Replacements in an antibody Fv against a plant leucine-rich repeat protein

The binder covers a surface of loops and short helical turns near the target's C-terminal end, where hydrophobic side chains lie among polar ones and exposed backbone. The target is a leucine-rich repeat-containing N-terminal plant-type domain-containing protein from Pentapetalae, possibly just one domain of it.

Target sequence: MNLTGTIPPHLGNLSFLVRLEFGNNSFHGTLPQELSRLRRLTRVSFANNIFVGTIPSWFGSLSKLQRMRLNGNQFSGSIPTAIFNLSALQGIDLSQGRS

Starting Fv: VH: QVQLQESGPGLVAPSQSLSITCTVSGFSLTKFPINWVRQPPGKGLEWLGMIRKDGSTSYNSALKSRLSISKDNSKSQVFLKMNSLHTDDTARYYCARSVLGLFQYWGQGTTVTVSS VL: DIVLTQSPASLSASVGETVTITCRASGNIYNKLAWYQQKQGKSPQLLVYYTSSRLDGVPSRFSGSGSGTQYSLKINSLQPDDFGSYYCQHYYRTITFGGGTKLEIK

Backbone model:
Amino acid sequence: MNLTGTIPPHLGNLSFLVRLEFGNNSFHGTLPQELSRLRRLTRVSFANNIFVGTIPSWFGSLSKLQRMRLNGNQFSGSIPTAIFNLSALQGIDLSQGRS
Amino acid sequence: QVQLQESGPGLVAPSQSLSITCTVSGFSLTKFPINWVRQPPGKGLEWLGMIRKDGSTSYNSALKSRLSISKDNSKSQVFLKMNSLHTDDTARYYCARSVLGLFQYWGQGTTVTVSS
Amino acid sequence: DIVLTQSPASLSASVGETVTITCRASGNIYNKLAWYQQKQGKSPQLLVYYTSSRLDGVPSRFSGSGSGTQYSLKINSLQPDDFGSYYCQHYYRTITFGGGTKLEIK
């Protein structure tokens, strides 16, 4: 599957979402702040796309998040310390490390 | 605001037991594991063990026969007990909150000297 | 249990130099390696985790790298604030620290 485009901000209105799976596509742009509204998320994957910008600190507001995959993108800069407030976190994949 | 503070006896005789209390604030012990790490004077860091959200524990395998970690969630306190002390147990003892086995928040540590 | 062997144990360098500290694991730790800085009399501070992921507030002159059993921390263009002790730590299944590297001003 090779979807393109950006992540729509209005996705943040779907408050029932438990998982986001956008991996292995050609999505670009930044991750919209509106996703911080999805407080029921336990798993997110943005792996293997062409996302840019920094990893957002609003990930720290996703208090039920257990797994986060951001590997294989063009994220830059440092990692927000807010992720160390995620009490349910079990796994992170950032394997590009540097972009 | 996340804070951790260790309180211990200062001086303890060999063969006796060590008890240290970590008092936490700004978060609940039901949400985060707490780890104990020590550092002998002029030496490196040594992980001792952890107590998880559910009260289960893991210990450094070299020390596990002498260690016990417990907590009281309602008092926001974590307890480290170490039996059969030796002079080489002299160290600064830290408690630290972890996520994924990583330590962003530490106490200032308390020094324990084991000496006769 | 996996043992981390950190080298060198101590290192003298001048401001402006570039230094590299290494950490060798006795088995594969799947990039689950962190680096801490500890200044005299202070608690350790997390700098880097997952091999190369630098936390906010850590200068870009710090870079981590490696895979499998071989890992390193590079500090480009040393500044006076960089002197102190450095520890690697793995968090694969259990937790172990390396023996430390004391970085002193020449």

Binder residues are marked VH or VL, and all others belong to the target. Numbering runs sequentially along each chain, without an antibody scheme. Every structure here, like every gain, loss or tie, is computed rather than measured. Each mutant is made from the parent, the best design so far.

Problem. VH Leu100 in CDR-H3 lies against Leu89, Gln90 and Ile92, VH Tyr105 grazes Phe84 and Asn85, and VL Tyr50 in CDR-L2 meets Ser95. Good or bad for binding: VH Leu100Ile/Tyr105Glu with VL Tyr50Phe?

Solution. Very bad, by prediction. The mutant has no reliable modelled placement, so no contacts reveal which replacement is responsible.

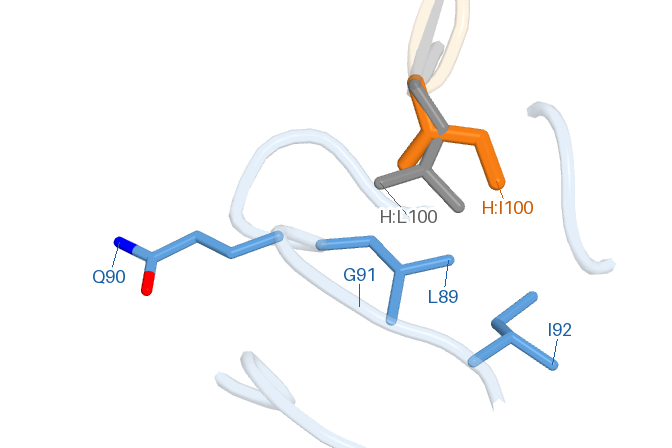
VH Leu100Ile overlaid on the parent's pose near Leu89, Gln90 and Ile92, with the old side chain gray, the new orange and target residues blue. These views use one predicted model apiece and draw its polar contacts as dashes; the text counts only contacts that most of the models share.

Problem. VH Phe32 in CDR-H1 touches Asn85 and Ser87, while VH Val99 touches Phe84 and shares Leu89 with VH Leu100. Does VH Phe32Leu/Val99Met/Leu100Glu strengthen binding?

Solution. No, predicted binding gets far weaker, and the pose is uncertain. Burying a charge beside Leu89 may be costly, though that replacement is not tested alone.

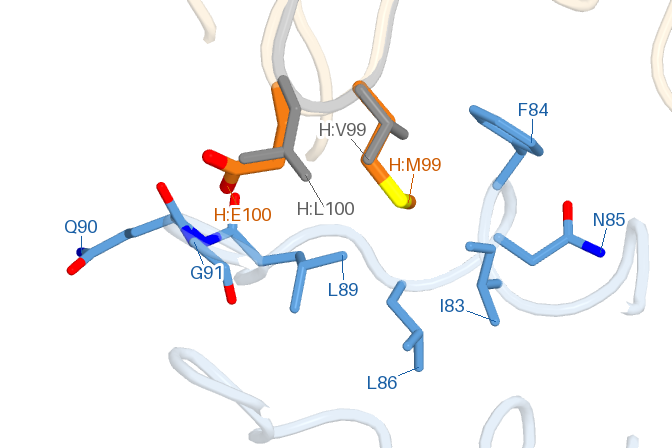
VH Val99Met/Leu100Glu overlaid on the parent's pose near Phe84, Leu89 and Gln90.

Problem. In CDR-L2, VL Ser52 has no lasting contact and VL Ser53 rests on Ile79. On a budget that covers only improved binders, does VL Ser52Asp/Ser53Phe qualify?

Solution. It doesn't; computed binding is flat. The aspartate forms a salt bridge with Arg98, and the phenylalanine reaches both Ile79 and Leu94. Added contacts need not bring a net gain.

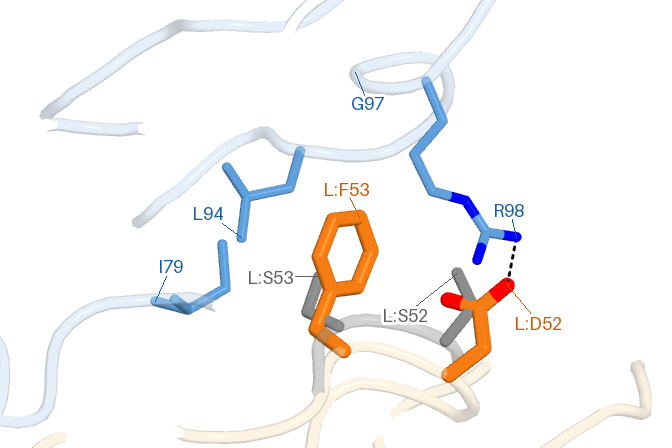
VL Ser52Asp/Ser53Phe beside Ile79, Leu94 and Arg98.

Problem. VH Lys53 in CDR-H2 hydrogen-bonds to the Ser87 backbone, VL Arg54 pairs backbone to backbone with Ile79, and VL Leu55 covers Thr81 and Phe84. Is VH Lys53Trp with VL Arg54Thr/Leu55Tyr a gain-of-affinity combination?

Solution. No, it sharply reduces predicted affinity, leaving no dependable complex. Losing the lysine's amine or crowding the interface with rings could contribute.

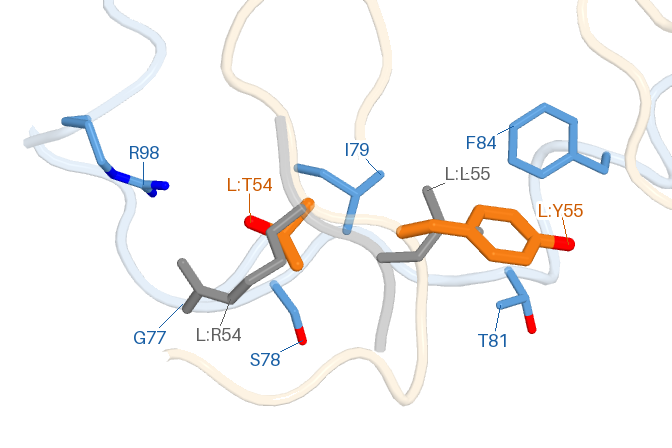
VL Arg54Thr/Leu55Tyr overlaid on the parent's pose near Ile79, Thr81 and Phe84.

Problem. Like VL Arg54, VL Asp56 pairs with the Ile79 backbone. It also hydrogen-bonds to Ser78 and sits against Ile79 and Pro80. Should VL Arg54Gln/Asp56Arg be avoided?

Solution. Yes, modelled binding drops steeply, and the placement is unresolved. A long, positive arginine may fit poorly where a short aspartate meets Ser78.

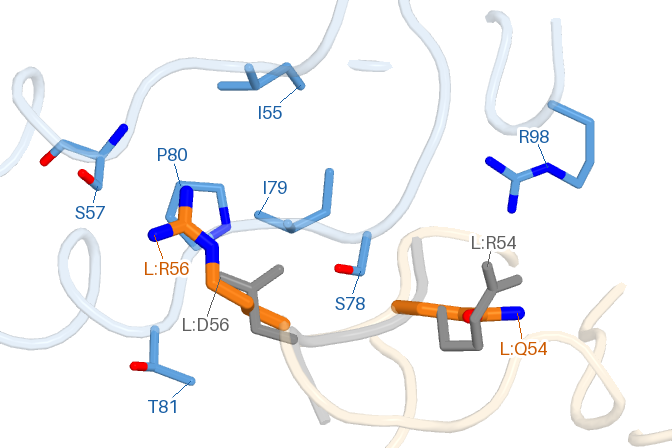
VL Arg54Gln/Asp56Arg overlaid on the parent's pose near Ser78, Ile79 and Pro80.

Problem. VH Arg97 in CDR-H3 hydrogen-bonds to Asn85 and the Phe84 backbone, as VL Asp56 does to Ser78. What is the expected affinity change for VH Arg97Val with VL Asp56Leu?

Solution. A large predicted decrease, with no trustworthy pose. Neither new side chain can form hydrogen bonds, so the mutant probably loses polar anchors on both chains.

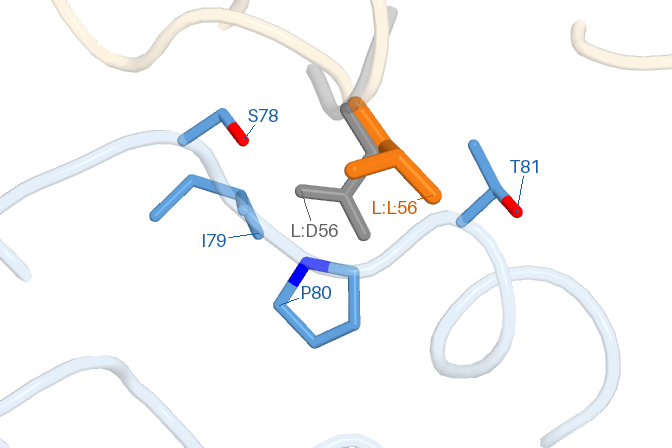
VL Asp56Leu overlaid on the parent's pose near Ser78, Ile79 and Pro80.

Problem. VH Phe32 lies over Asn85 and Ser87, and VL Tyr50 over Ser95. Good or bad for binding: VH Phe32Thr with VL Tyr50His?

Solution. Bad, by a wide computed margin. The complex is too uncertain to read, although smaller, more polar residues might cover this surface less well.

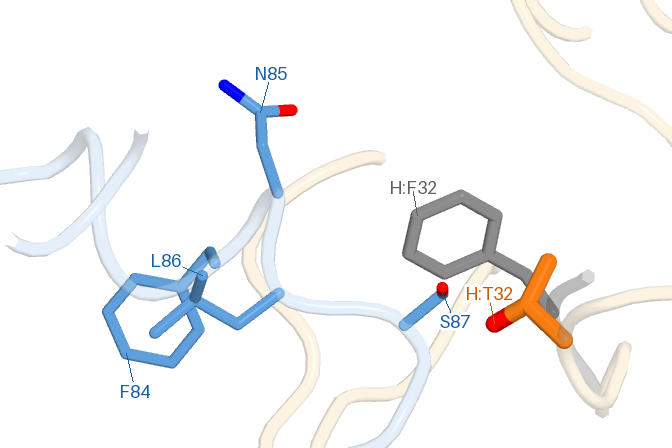
VH Phe32Thr overlaid on the parent's pose near Asn85 and Ser87.

Problem. The parent is still the starting design, in which VH Val99 touches Phe84 and Leu89, and VH Gln104, also in CDR-H3, touches Phe84. Does VH Val99Leu/Gln104Pro strengthen binding?

Solution. Yes, it strengthens predicted binding and becomes the parent. Both positions keep their partners. Leucine may fill the hydrophobic space better, or proline may steady the loop, but their effects cannot be separated.

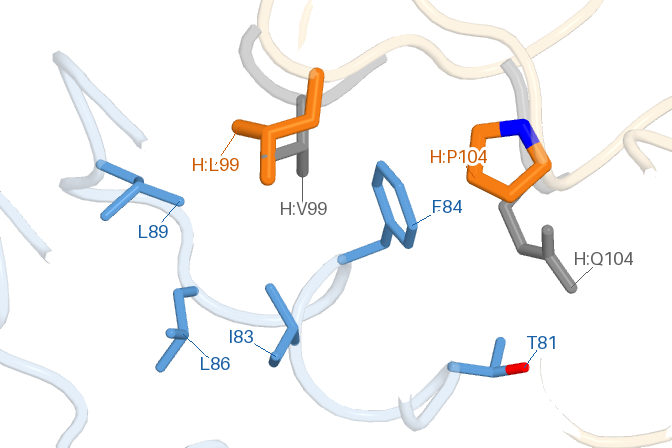
VH Val99Leu/Gln104Pro beside Phe84 and Leu89.

Problem. VL Tyr50 meets Ser95, VL Ser53 rests on Ile79, and VL Arg54 bonds to the Ile79 backbone. If only improvements are worth making, does VL Tyr50Phe/Ser53Asn/Arg54Tyr qualify?

Solution. It doesn't; expected binding is about level, and the parent stays. Phenylalanine lets go of Ser95, and asparagine only brushes Ile79 and Ser95. Tyrosine keeps the backbone bond and leans on Arg98, while VL Asp56 gains a hydrogen bond to the Thr81 backbone. Gains and losses may cancel.

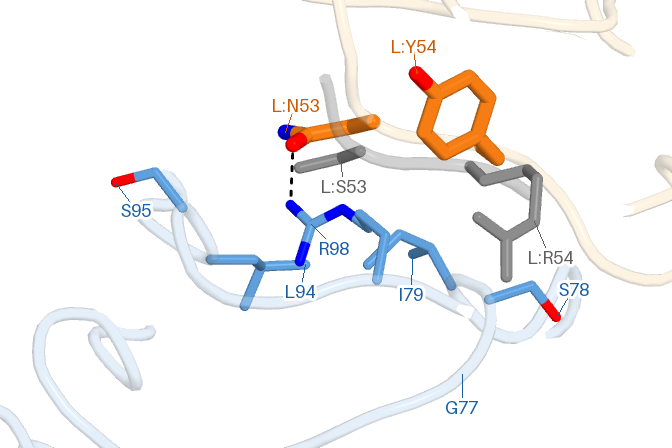
VL Ser53Asn/Arg54Tyr beside Ile79, Ser95 and Arg98.

Problem. Framework residue VL Tyr49 contacts Ile79 and Phe84, and VL Ser53 also contacts Ile79. Is VL Tyr49Leu/Ser53Ile a gain-of-affinity pair?

Solution. Yes, computed affinity improves, and both replacements are carried forward. Leucine retains Phe84, isoleucine spans Ile79 and Leu94, and VL Arg54 adds a backbone hydrogen bond with Gly77. Since phenylalanine also reaches Leu94 in an earlier mutant without a gain, the benefit may lie in how this pair fits together.

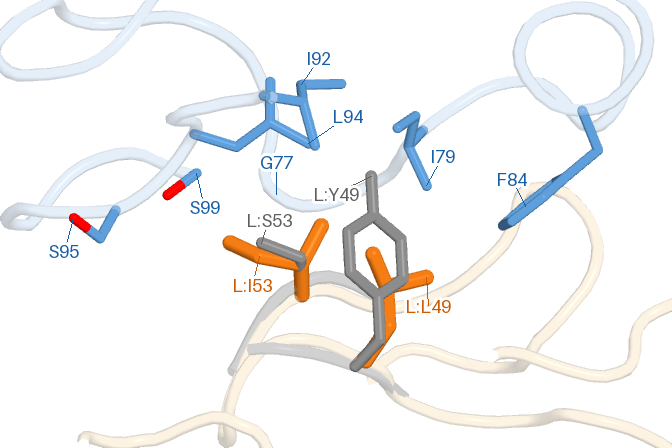
VL Tyr49Leu/Ser53Ile beside Ile79, Phe84 and Leu94.

Problem. VH Phe32 touches Asn85 and Ser87, VH Leu102 in CDR-H3 presses on Phe84, and VL Tyr50 now lacks a consistent partner. Should VH Phe32Leu/Leu102Gln with VL Tyr50Ser be avoided?

Solution. Yes, predicted binding drops. VH Leu32 keeps only Ser87, the glutamine scarcely reaches Phe84, and the serine finds no stable partner. Thinner, more polar cover around Phe84 and Asn85 is a plausible cause.

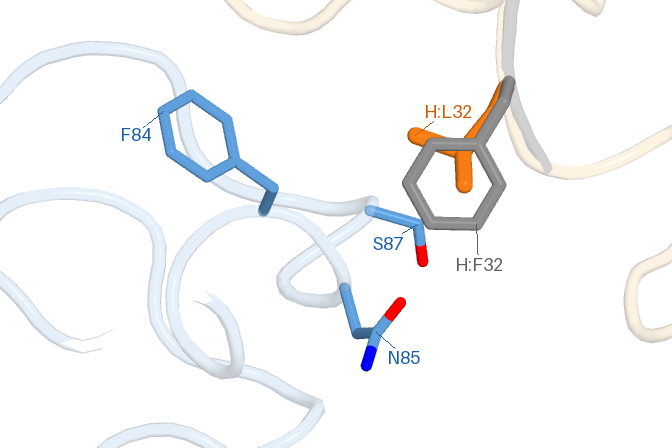
VH Phe32Leu beside Phe84, Asn85 and Ser87.

Problem. VH Leu99 lies against Phe84 and Leu89, and VH Leu102 against Phe84. What is the expected affinity change for VH Leu99Phe/Leu102Ile?

Solution. None to speak of is predicted, so the parent stands. Phenylalanine adds Ile83, but isoleucine only skims Phe84, VH Lys31 loses Ser87, and VL Leu49 loses Phe84. The ring's extra reach may offset looser packing elsewhere.

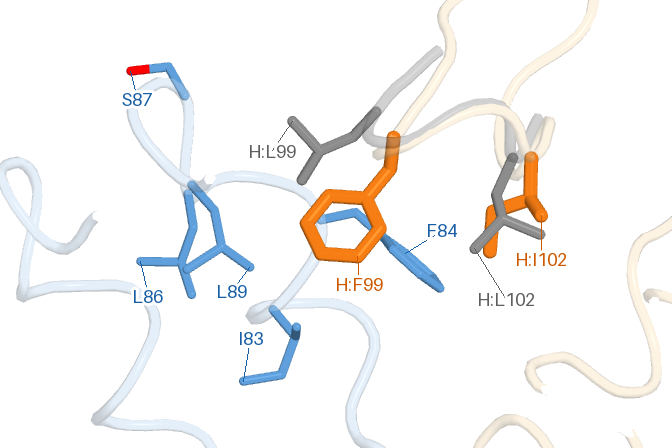
VH Leu99Phe/Leu102Ile beside Ile83, Phe84 and Leu89.

Problem. VH Pro104 and VL Leu55 both touch Phe84, and VL Arg54 pairs with the backbone of Gly77 and Ile79. Good or bad for binding: VH Pro104Arg with VL Arg54Phe/Leu55Ile?

Solution. Good, by prediction, and this mutant becomes the parent. Arginine contacts Thr81 and Phe84, isoleucine holds Phe84, and phenylalanine keeps the backbone bonds while resting on Arg98. VL Ser52 now meets Gly97, and the backbones of VL Ser52 and VL Val58 hydrogen-bond to Arg98. A broader hold on the target's C-terminal end may explain the joint gain.

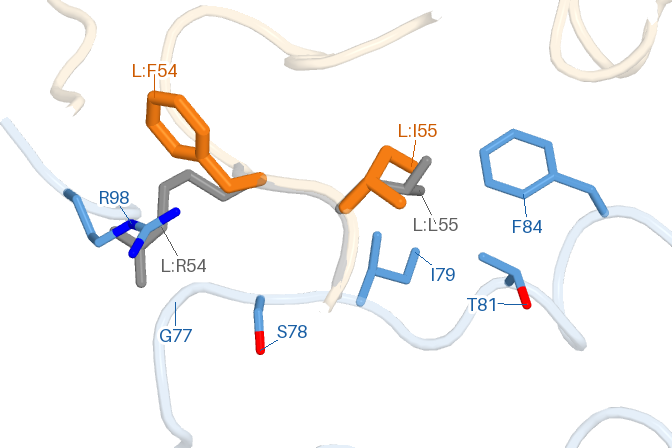
VL Arg54Phe/Leu55Ile beside Ile79, Phe84 and Arg98.

Problem. VH Leu102 contacts Phe84, and in this parent VL Leu49 contacts both Ile79 and Phe84. Does VH Leu102Gln with VL Leu49Phe strengthen binding?

Solution. No, modelled binding gets much weaker. Phenylalanine adds Leu94 and the VL Pro59 backbone bonds to Arg98, but glutamine again hardly meets Phe84. Both mutants carrying this glutamine lose ground, which suggests, without isolating it, that a polar amide suits the spot poorly.

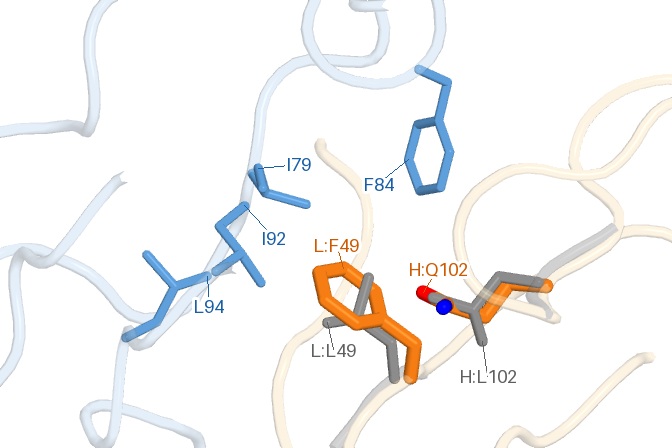
VH Leu102Gln and VL Leu49Phe beside Ile79, Phe84 and Leu94.

Problem. VH Leu102 rests on Phe84, while VL Phe54 rests on Arg98 and bonds to Gly77 and Ile79 through its backbone. With funds only for improvements, does VH Leu102Tyr with VL Phe54Tyr qualify?

Solution. It doesn't; predicted binding falls a long way. VH Tyr102 makes no lasting contact. VL Tyr54 keeps its backbone bonds but leans on Gly77 instead of Arg98. VL Ser52 loses Gly97 and Arg98, and VL Asp56 loses its packing against Ile79, although VH Leu100 regains Ile92. The losses at Phe84 and the C-terminal end may both matter.

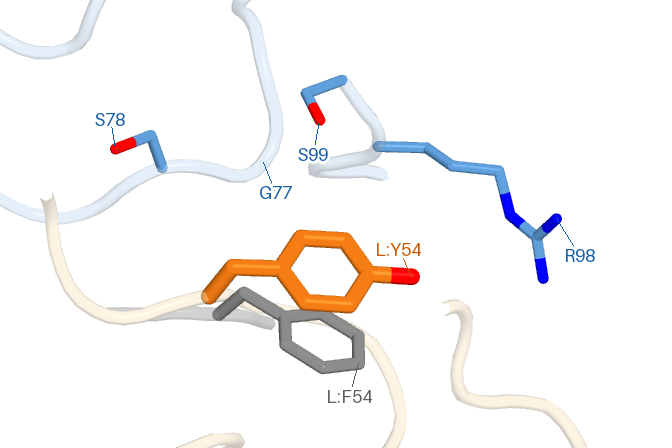
VL Phe54Tyr beside Gly77, Ser78 and Arg98.

The best design carries VH Val99Leu/Gln104Arg and VL Tyr49Leu/Ser53Ile/Arg54Phe/Leu55Ile. It is predicted to bind far better than the start, with a confidently modelled interface.

Final Fv: VH: QVQLQESGPGLVAPSQSLSITCTVSGFSLTKFPINWVRQPPGKGLEWLGMIRKDGSTSYNSALKSRLSISKDNSKSQVFLKMNSLHTDDTARYYCARSLLGLFRYWGQGTTVTVSS VL: DIVLTQSPASLSASVGETVTITCRASGNIYNKLAWYQQKQGKSPQLLVLYTSIFIDGVPSRFSGSGSGTQYSLKINSLQPDDFGSYYCQHYYRTITFGGGTKLEIK

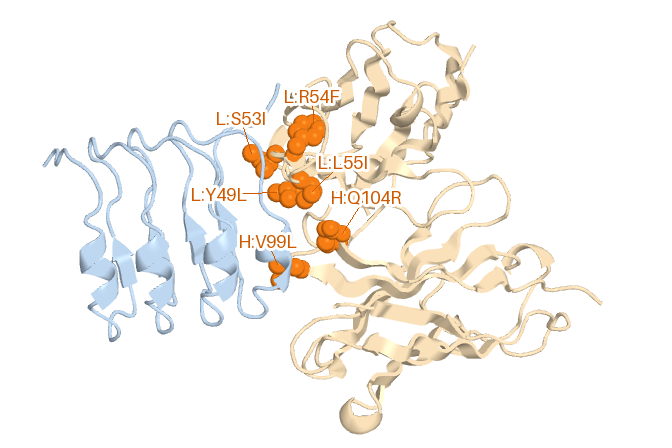
The whole final complex, with the target pale blue, the binder pale orange and side chains that differ from the start as orange spheres.

The predictions favor a largely aliphatic enclosure for the target's Phe84, built from VH Leu99, VH Leu102, VL Leu46, VL Leu49 and VL Ile55, with VH Arg104 alongside. VH Leu100 extends the hydrophobic cover to Leu89, and VL Ile53 extends it to Ile79 and Leu94. They also favor rings at VH Phe32, over Asn85 and Ser87, and at VL Phe54, against Arg98. The polar contacts to preserve run from VH Arg97 to Phe84 and Asn85, from VH Lys53 to Ser87, from VL Asp56 to Ser78, and from the CDR-L2 backbone to Gly77, Ile79 and Arg98.

They disfavor mutants that replace those polar side chains, shrink VH Phe32, exchange VH Leu100 for isoleucine or glutamate, or exchange VH Leu102 for glutamine or tyrosine. Because every mutant combines replacements, each preference at a single position remains an inference.